# Swapping side chains in a minibinder for an Mrr domain protein

The target is a restriction endonuclease type IV Mrr domain-containing protein.

Target sequence: MMVDVRAKGATAETKIRNELRLATGLKWERTPGSGALDEKHGLKGDLYIPNEKNIFCVECKHYADDHFTSTLLTSKNPQIIDWWQQAIRQGKQVGRKPLLLFKHDRSKVFAAYEDMPDNDYRFVFLNLLGYNFYISLMSEWLKFENPKFIE

Starting binder sequence: QKERKFLFIDLDKLLKDADEESKKLIKKVALKLAMKFLQADDPDDVKVKIEKDKDGLKITLKVDGNDIEINIAL

Predicted structure:
């Protein structure tokens, strides 16, 4: 049986979108086709809220979990910086803030974002390759920070 | 007053002077630790010690009762 890599990524986007819908009450949709094709209409990133002025450009990524075993030395370089750079680039193209949402098969969704948490929930601050950003569980970031998604 | 639970990782400081293979390993370990920290039932059960000296980088991780030590030549 052949598994389409794009189909697997789309499944993760749909799960993240559905969680966003439940947590925010907003009508999140998957960006049609390739986000690169609709820059003129502000359709960059993987998720957006139609007919609204979006504050974030949202990238969704799915990754394989590397265990702390001998295979860690042979596994691929972690891609989170490449993904964050992509979120920043696409956000700049449409004048929006970057938001990176990512998970592996059995994990909760993580959110990478720019603004220092102002409430009592768990976060990681990361300085890498000249980038500064924060990572939290998306559910906790949504619940406790209650970010504004629409202008 | 309850303290916020957070983990501060300055990877650029850790990666300074490391070769490309060591940078790859350090990034993988640090990000894996970050994800474990965020998902832990009790964040105080995740202990990370990172020591850098002239011989290299030593990363010690205590997670769920397991001790993991990783030594990277720099």
């Amino acid at each position: 049986m052949m598994v389409d890599v794009r189909a697997k990524g789309a499944t993760a986007e749909t799960k993240i979108r559905n969680e966003l819908r439940l947590a925010t009450g907003l009508k999140w949709e998957r960006t049609p086709g390739s986000g690169a094709l609709d820059e003129k209409h502000g359709l960059k990133g993987d998720l957006y809220i139609p007919n609204e002025k979006n504050i974030f450009c949202v990238e969704c990524k799915h990754y394989a979990d590397d265990h702390f075993t001998s295979t860690l030395l042979t596994s691929k370089n972690p891609q989170i910086i490449d993904w964050w750079q992509q979120a920043i680039r696409q956000g700049k193209q449409v004048g929006r803030k970057p938001l990176l949402l990512f998970k592996h098969d059995r994990s909760k969704v993580f959110a990478a974002y720019e603004d220092m948490p102002d409430n009592d929930y768990r976060f990681v601050f990361l300085n890498l390759l000249g980038y500064n950003f924060y990572i939290s569980l998306m559910s906790e970031w949504l619940k406790f920070e209650n970010p504004k998604f629409i202008e | 007053q309850k303290e916020r639970k957070f983990l501060f990782i300055d990877l650029d400081k850790l990666l300074k002077d490391a070769d490309e293979e060591s940078k790859k390993l350090i990034k993988k370990v640090a990000l894996k630790l970050a994800m474990k920290f965020l998902q832990a039932d009790d964040p105080d059960d995740v202990k990370v010690k990172i020591e850098k000296d002239k011989d290299g980088l030593k990363i010690t991780l205590k997670v769920d009762g397991n001790d993991i030590e990783i030594n990277i030549a720099l």

Every structure and outcome here comes from computation, and none from measurement.

## 1. Positions 11 and 37

Q: The incumbent, or best design so far, is the starting binder. Its Leu11 touches target Leu126 and Leu128, and its Phe37 touches target Arg122 and Val124. What is your call on Leu11 to Met with Phe37 to Tyr: keep, cut or indifferent?

A: Indifferent; predicted binding is flat, so the incumbent stays. Both new residues retain the old contacts, probably because Met is still hydrophobic and Tyr still aromatic.

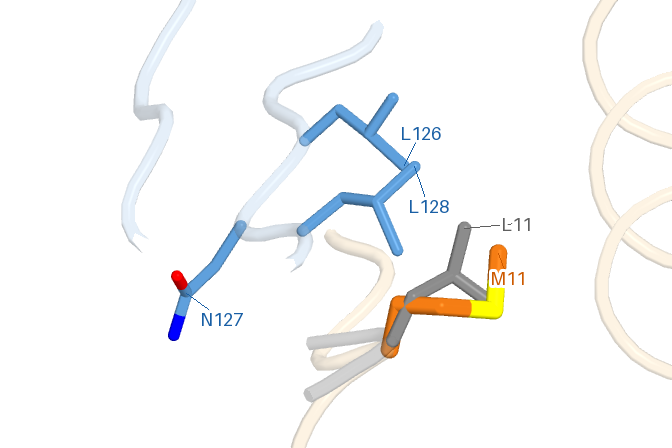
Leu11 to Met beside target Leu126, Asn127 and Leu128, with the old side chain gray, the new one orange and the target blue. The close-ups each come from a single predicted structure, whose polar contacts are dashed; some don't hold up in repeat predictions, and the text doesn't count them.

## 2. Positions 6 and 7

Q: In the binder's first strand, Phe6 rests on target Phe123, while Leu7 touches target Val124 and pairs its backbone with Phe123 and Phe125. Does Phe6 to Tyr with Leu7 to Thr cost any binding?

A: Yes, predicted binding falls. Tyr6 still meets target Phe123 and Thr7 keeps the backbone hydrogen bonds, but the Val124 contact disappears. Thr may be too short and polar here.

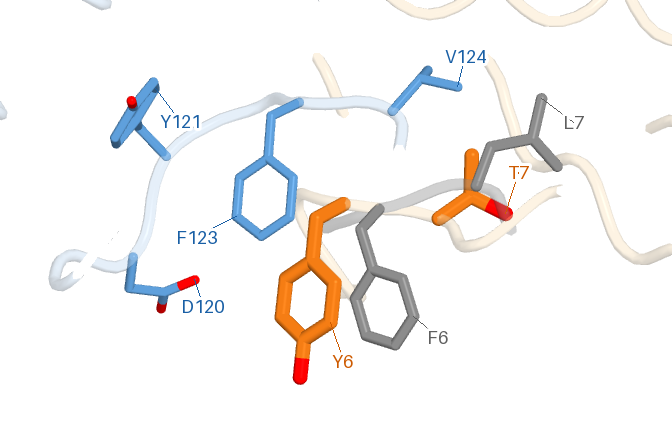
Phe6 to Tyr and Leu7 to Thr near target Phe123 and Val124.

## 3. Positions 38 and 39

Q: On the binder's second helix, Leu38 nestles among target Phe110, Arg122, Phe123, Val124, Ile135 and Ser136, and Gln39 touches Phe110. Is Leu38 to Arg with Gln39 to Met predicted to improve on the incumbent?

A: No, it is a large step backward, with no reliable binding arrangement. Burying Arg's charge in a mostly hydrophobic pocket is the likeliest cause, though Met39 may contribute.

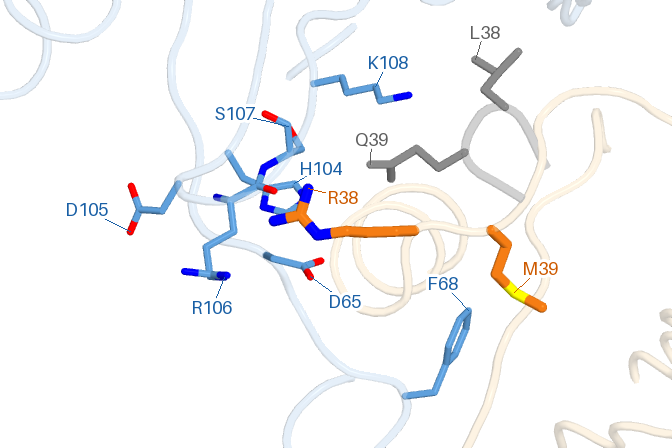
Leu38 to Arg and Gln39 to Met, overlaid on the incumbent's pose, near target Phe68, His104 and Arg106.

## 4. Positions 7 and 9

Q: Binder Leu7 and Ile9 both touch target Val124, and their backbones bond along the target strand from Phe123 to Asn127. Does Leu7 to Val with Ile9 to Val make a poorer binder?

A: Yes, it is predicted to be poorer. Both valines only graze the target. Val suits strands, so the problem is probably reach: shorter side chains may leave the pairing unsupported.

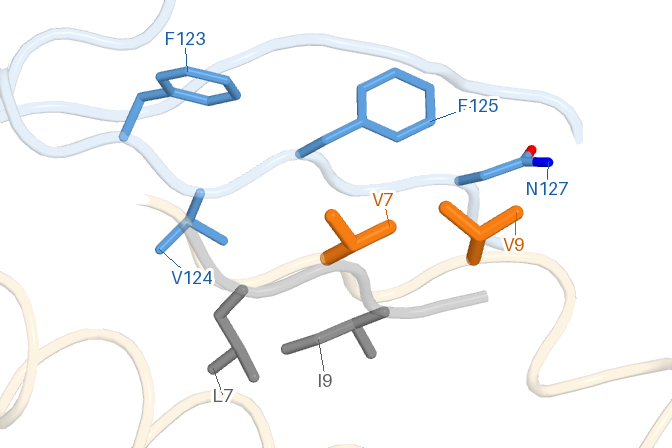
Leu7 to Val and Ile9 to Val along target Phe123, Val124, Phe125 and Asn127.

## 5. Positions 29 and 31

Q: In the binder's second helix, Val29 touches target Leu72, and Leu31 meets target Pro78, Ile80 and Leu126. Keep, cut or indifferent on Val29 to Ser with Leu31 to Ile?

A: Cut; predicted binding worsens sharply, and the mutant cannot be placed with confidence. Ser gives up hydrophobic surface, while Ile branches near the backbone and may fit badly. Either could be responsible.

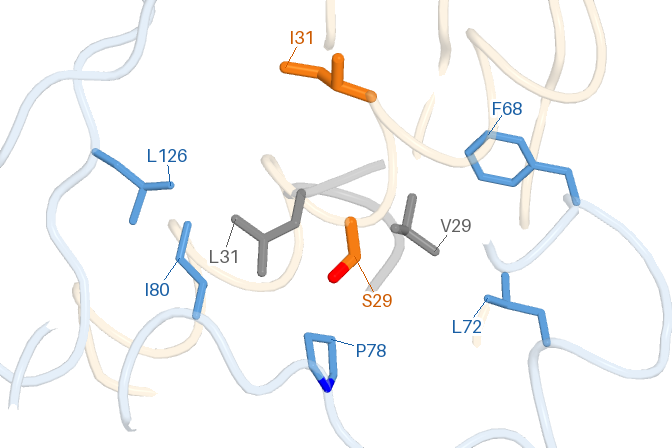
Val29 to Ser and Leu31 to Ile, overlaid on the incumbent's pose, near target Leu72, Pro78, Ile80 and Leu126.

## 6. Positions 27 and 32

Q: Binder Lys27 lies against target Pro78 and Leu128. Binder Lys32 touches target Phe68 and hydrogen-bonds to the backbone of Asp66. Is there a price for Lys27 to Ile with Lys32 to Asp?

A: No, predicted binding improves, and this mutant becomes the incumbent. Ile27 keeps both partners, while Asp32 has no lasting contact. Ile plausibly suits those nonpolar neighbors better than Lys, but the credit belongs to the pair.

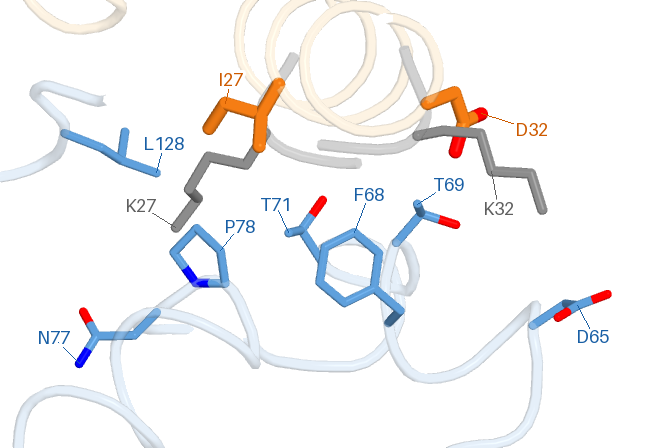
Lys27 to Ile and Lys32 to Asp near target Phe68, Thr69, Pro78 and Leu128.

## 7. Positions 7 and 11

Q: Binder Leu7 pairs with the target strand and touches its Val124. Leu11, in the binder's first helix, touches target Leu126 and Leu128. Should we expect an improvement from Leu7 to Phe with Leu11 to Arg?

A: No, it is a predicted step backward. Both residues make only faint contact, and binder Asp10 loses its hydrogen bond to target Asn127. Added bulk and charge may loosen the strand pairing.

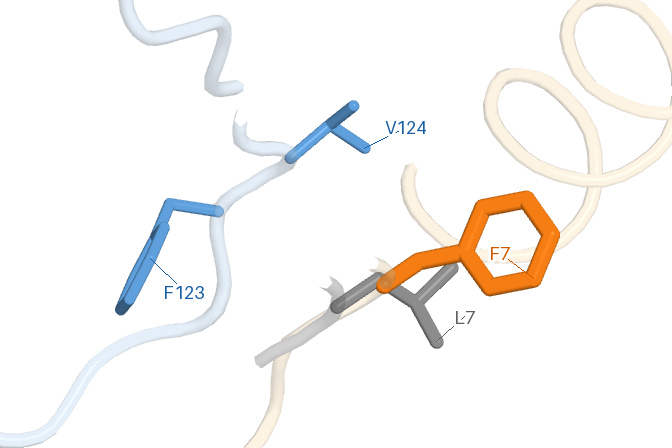
Leu7 to Phe beside target Phe123 and Val124.

## 8. Positions 6 and 11

Q: Binder Phe6 leans on target Phe123, and binder Leu11 on target Leu126 and Leu128. Is the mutant with Phe6 to Ala and Leu11 to Phe a poorer binder?

A: No, it is predicted to be equivalent and is not adopted. Ala6 still touches target Phe123, and Phe11 keeps Leu128 but loses Leu126. A ring at position 6 appears dispensable.

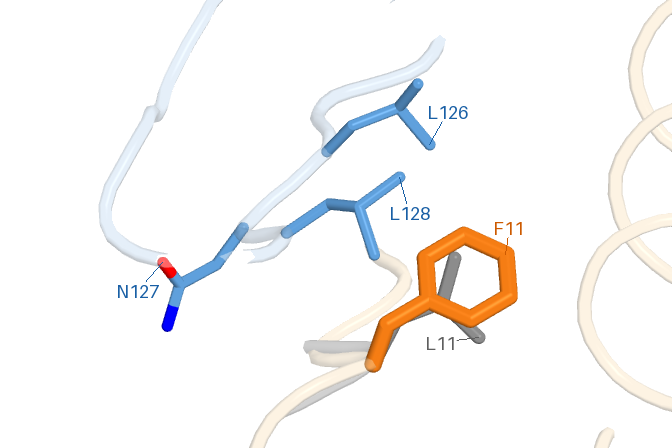
Leu11 to Phe beside target Leu126, Asn127 and Leu128.

## 9. Positions 11 and 56

Q: Binder Leu11 touches the two target leucines and bonds through its backbone to Asn127. Gly56, in the binder's third strand, has no regular target contact. What is your call on Leu11 to Val with Gly56 to Glu?

A: Keep; predicted binding improves, giving a new incumbent. Val11 loses target Leu126, but binder Asp12 and Ile27 now touch target Leu129. Val may permit closer seating, or Glu56, still without contacts, may steady its strand.

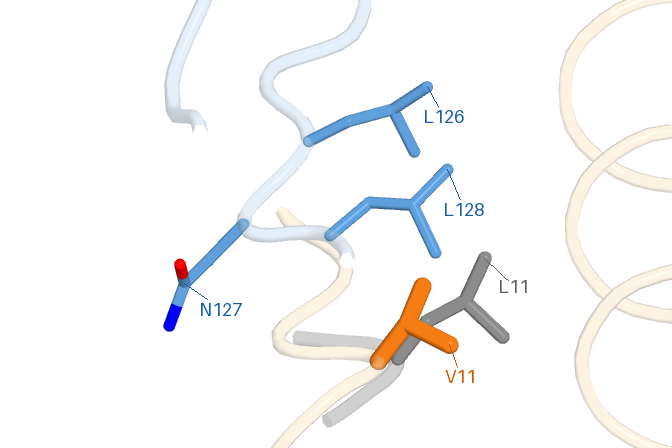
Leu11 to Val beside target Leu126, Asn127 and Leu128.

## 10. Positions 6 and 11

Q: Binder Phe6 now touches target Asn119 and Phe123, and binder Val11 touches target Leu128. Does Phe6 to Asn with Val11 to Phe cost anything?

A: Yes, predicted binding drops. Asn6 keeps only target Phe123. Phe11 reaches Leu126, but binder Leu31 loses target Phe68 and Ile80. The ring may shift the second helix, or Asn may weaken the strand.

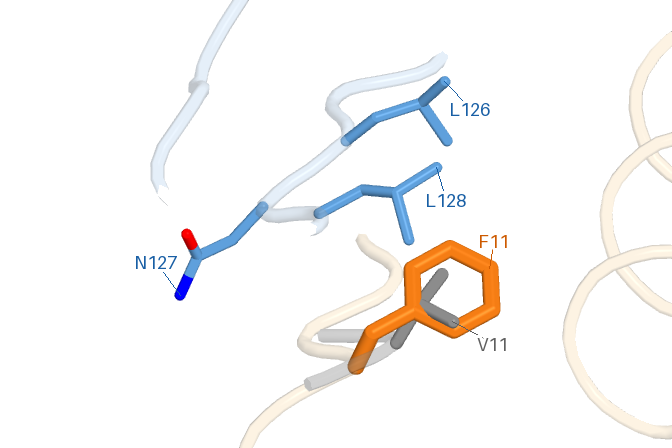
Val11 to Phe beside target Leu126, Asn127 and Leu128.

## 11. Positions 5 and 37

Q: Binder Lys5 brushes target Tyr121, Arg122 and Phe123. Phe37, in the binder's second helix, covers target Arg122 and Val124. Is Lys5 to Glu with Phe37 to Glu a predicted improvement?

A: No, it is far worse, with no dependable placement on the target. Glu might seem a natural partner for target Arg122, but it probably cannot replace the ring covering Val124. The charge reversal at position 5 could also hurt.

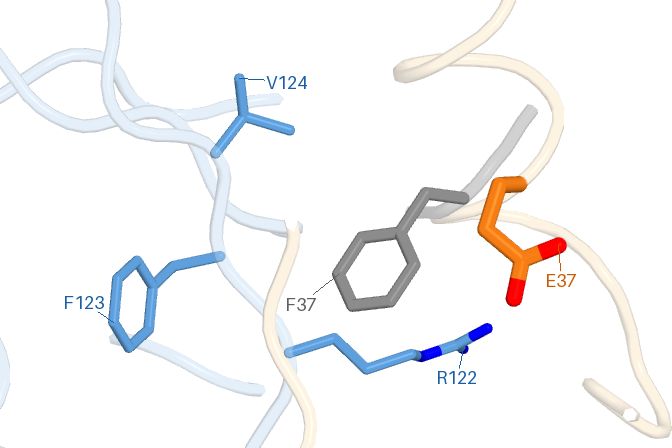
Phe37 to Glu beside target Arg122, Phe123 and Val124.

## 12. Positions 7 and 37

Q: Binder Leu7 forms backbone bonds with target Phe123 and Phe125, and binder Phe37 sits on target Arg122 and Val124. Does Leu7 to Tyr with Phe37 to Trp give a poorer binder?

A: Yes, a much poorer one is predicted. Tyr7 keeps its bonds and Trp37 adds target Phe123, yet binder Phe8, Ile27 and Met35 each lose a contact. Two larger rings may crowd the interface.

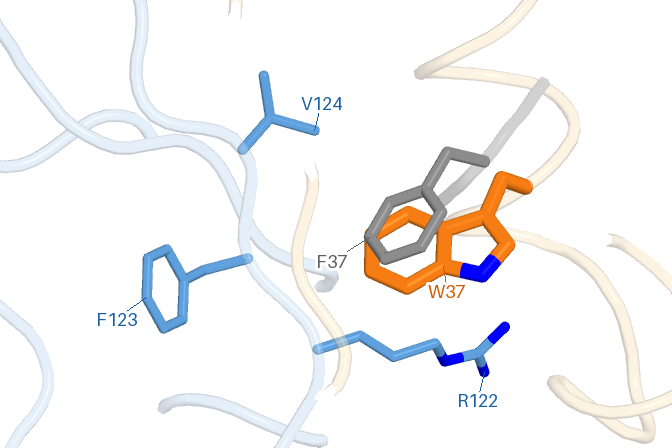
Phe37 to Trp beside target Arg122, Phe123 and Val124.

## 13. Positions 12 and 28

Q: Asp12, in the binder's first helix, hydrogen-bonds to the backbone of target Asn127, Leu129 and Gly130. Binder Lys28 touches target Thr69 and Leu73. Keep, cut or indifferent on Asp12 to Tyr with Lys28 to Arg?

A: Cut; predicted binding falls steeply. Tyr12 retains only the Gly130 bond, and Arg28 shifts to target Phe68 and Leu72. Compact Asp probably fits this target loop in a way a ring cannot.

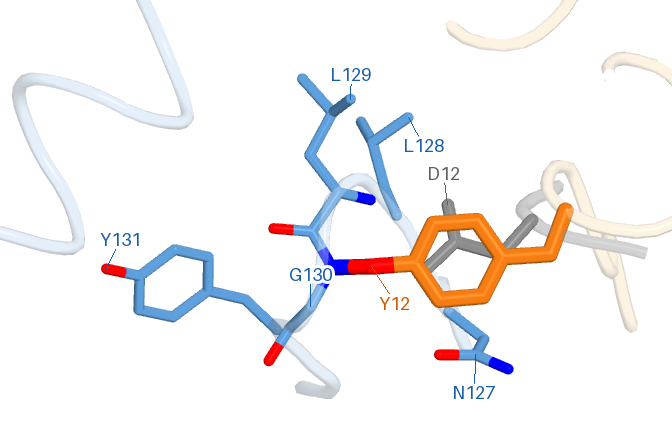
Asp12 to Tyr beside target Asn127, Leu128, Leu129 and Gly130.

## 14. Positions 15 and 24

Q: Leu15, in the binder's first helix, skims target Leu129, and Lys24, in the second, has no persistent contact. Do we lose binding with Leu15 to Met and Lys24 to Arg?

A: No, predicted binding rises, and this becomes the incumbent. Met15 still only skims target Leu129, and Arg24 finds no stable partner. The contacts do not explain the gain.

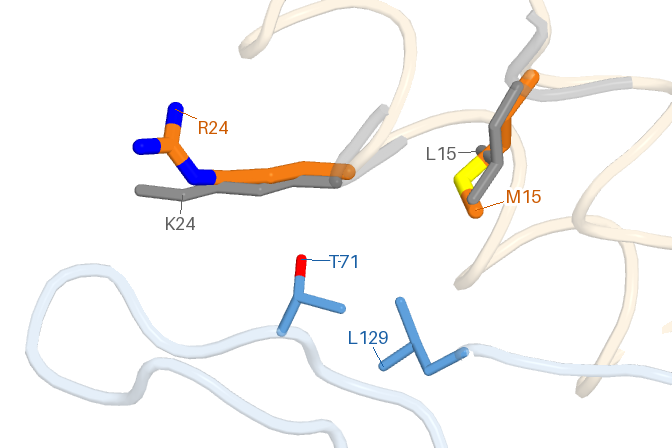
Leu15 to Met and Lys24 to Arg near target Thr71 and Leu129.

## 15. Positions 2 and 6

Q: Lys2, in the binder's opening loop, has no regular target contact, while binder Phe6 touches target Phe123. Is Lys2 to Pro with Phe6 to Gln expected to beat the incumbent?

A: No, they are predicted to be roughly equal, so the incumbent stays. Pro2 remains unengaged and Gln6 still meets target Phe123, again suggesting that no ring is needed.

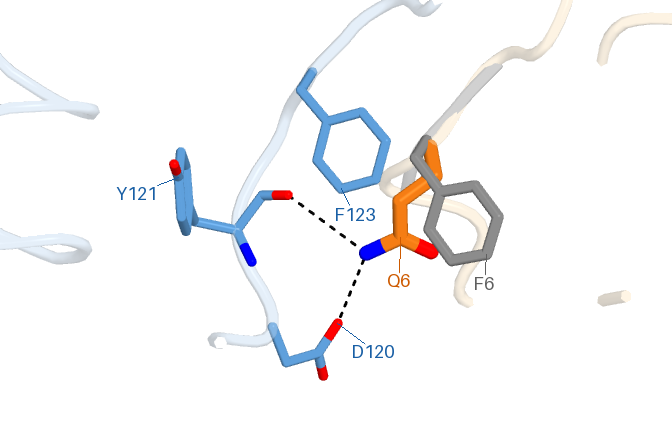
Phe6 to Gln near target Asp120, Tyr121 and Phe123.

## 16. Positions 6 and 34

Q: Binder Phe6 touches target Phe123, and Ala34, in the binder's second helix, touches target Val124. Is Phe6 to Gln with Ala34 to Val poorer?

A: No, predicted binding is equivalent, and neither swap is kept. Gln6 adds a hydrogen bond to target Asp120, and Val34 keeps Val124. Contacts lost by binder Asp12, Met35 and Leu38 may offset any benefit.

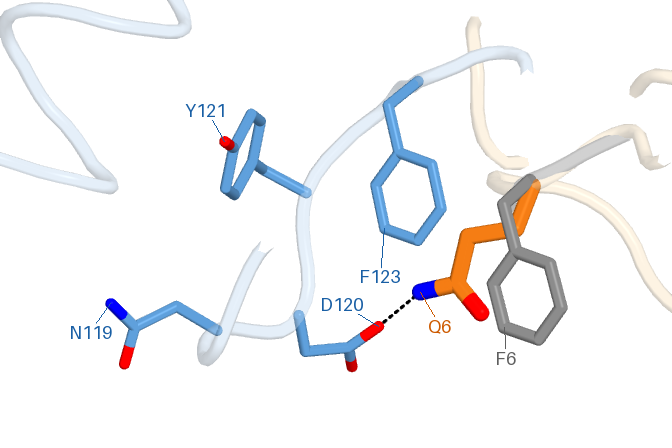
Phe6 to Gln near target Asn119, Asp120, Tyr121 and Phe123.

## 17. Positions 4 and 11

Q: Arg4, in the binder's opening loop, lies on target Asp120 and Tyr121, while binder Val11 touches target Leu128. What is your call on Arg4 to Val with Val11 to Met?

A: Cut; predicted binding is much weaker. Val4 loses both partners, while Met11 adds target Leu126. Since Met11 was tolerated in the first mutant, suspicion falls on losing the long, positive Arg, although the surroundings have since changed.

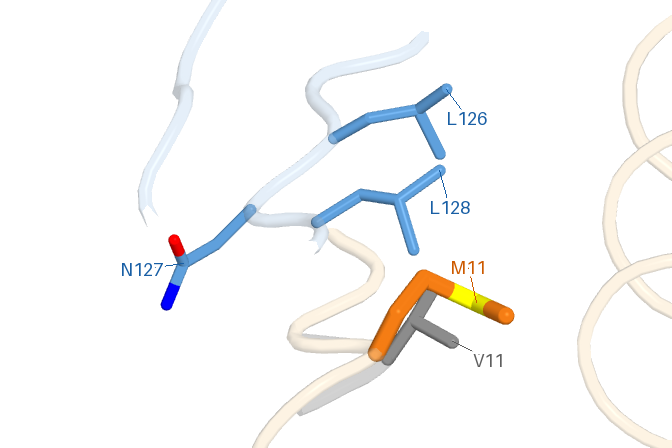
Val11 to Met beside target Leu126, Asn127 and Leu128.

## 18. Positions 4 and 12

Q: Binder Arg4 touches target Asp120 and Tyr121, and binder Asp12 grips the target loop from Asn127 to Gly130. Does Arg4 to Asn with Asp12 to Trp carry a cost?

A: Yes, a large predicted one. Asn4 has no lasting contact, and Trp12 keeps only its backbone bond to target Asn127. Shortening one anchor and enlarging the other probably loosens both ends of the strand.

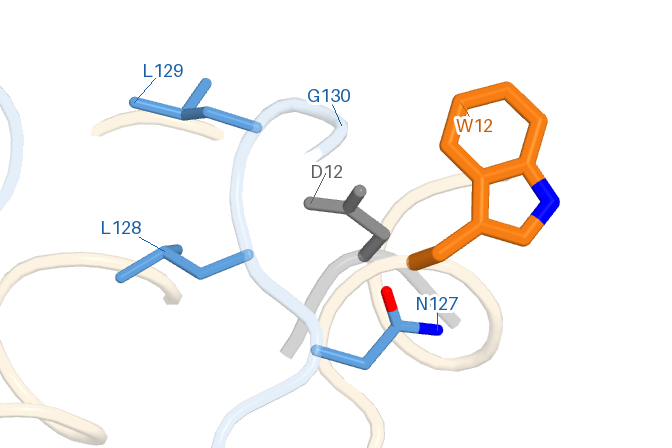
Asp12 to Trp beside target Asn127, Leu128, Leu129 and Gly130.

## 19. Positions 27 and 28

Q: Binder Ile27 touches target Thr71, Pro78 and Leu128, while binder Lys28 grazes target Thr69. Is Ile27 to Ala with Lys28 to Arg a predicted improvement?

A: No, it is a step backward. Arg28 bonds to the backbone of target Leu73, Lys76 and Asn77, but Ala27 loses Thr71 and Pro78 while gaining Leu129. The new hydrogen bonds may not repay the lost hydrophobic bulk.

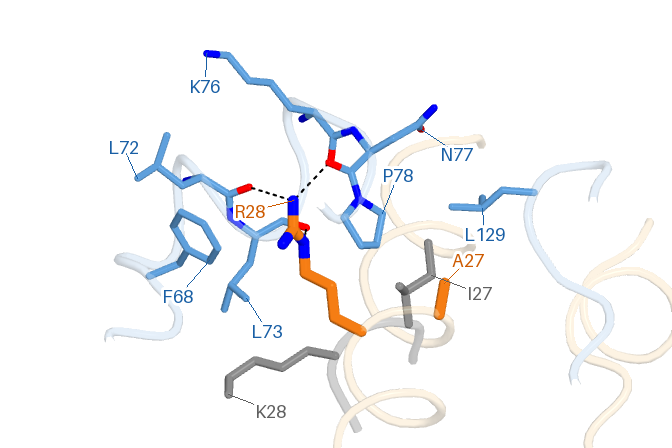
Ile27 to Ala and Lys28 to Arg near target Leu73, Lys76, Asn77, Pro78 and Leu129.

## What this target wants

The best design is mutant 14, which carries Leu11 to Val, Leu15 to Met, Lys24 to Arg, Lys27 to Ile, Lys32 to Asp and Gly56 to Glu. It is predicted to bind far better than the start, through a confidently modelled interface.

Final binder sequence: QKERKFLFIDVDKLMKDADEESKRLIIKVALDLAMKFLQADDPDDVKVKIEKDKDELKITLKVDGNDIEINIAL

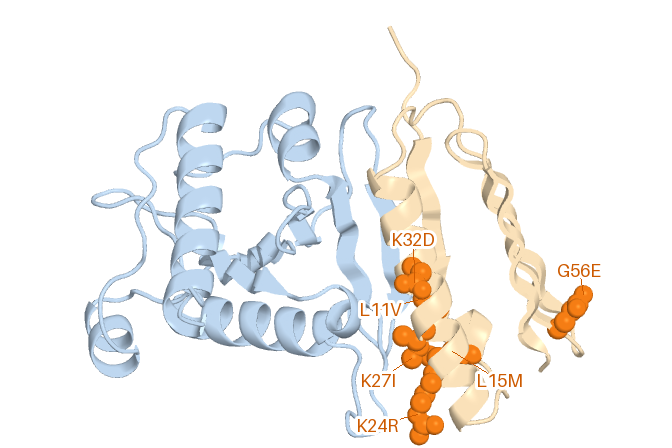
The final complex, with the target pale blue, the binder pale orange and side chains that differ from the start as orange spheres.

Because swaps came in pairs, single-position preferences are inferences. The predictions favor a binder strand paired with target Phe123 to Asn127, with Leu7 and Ile9 covering target Val124. At its ends, they favor a long, positive Arg4 by target Asp120 and a compact Asp12 bonding to the backbone of target Leu129 and Gly130. Position 11 accepts several hydrophobic side chains, with Val in the best design, and position 6 tolerates Ala or Gln.

On the second helix, the predictions favor hydrophobic side chains: Ile27 against target Pro78 and Leu128, Leu31 against Ile80, Met35 and Leu38 against Phe110 and Ile135, and a Phe-sized ring at 37 over Arg122 and Val124. They disfavor charge at binder positions 37 and 38, rings at 7 and 12, and shorter side chains at 4, 7, 9 and 27.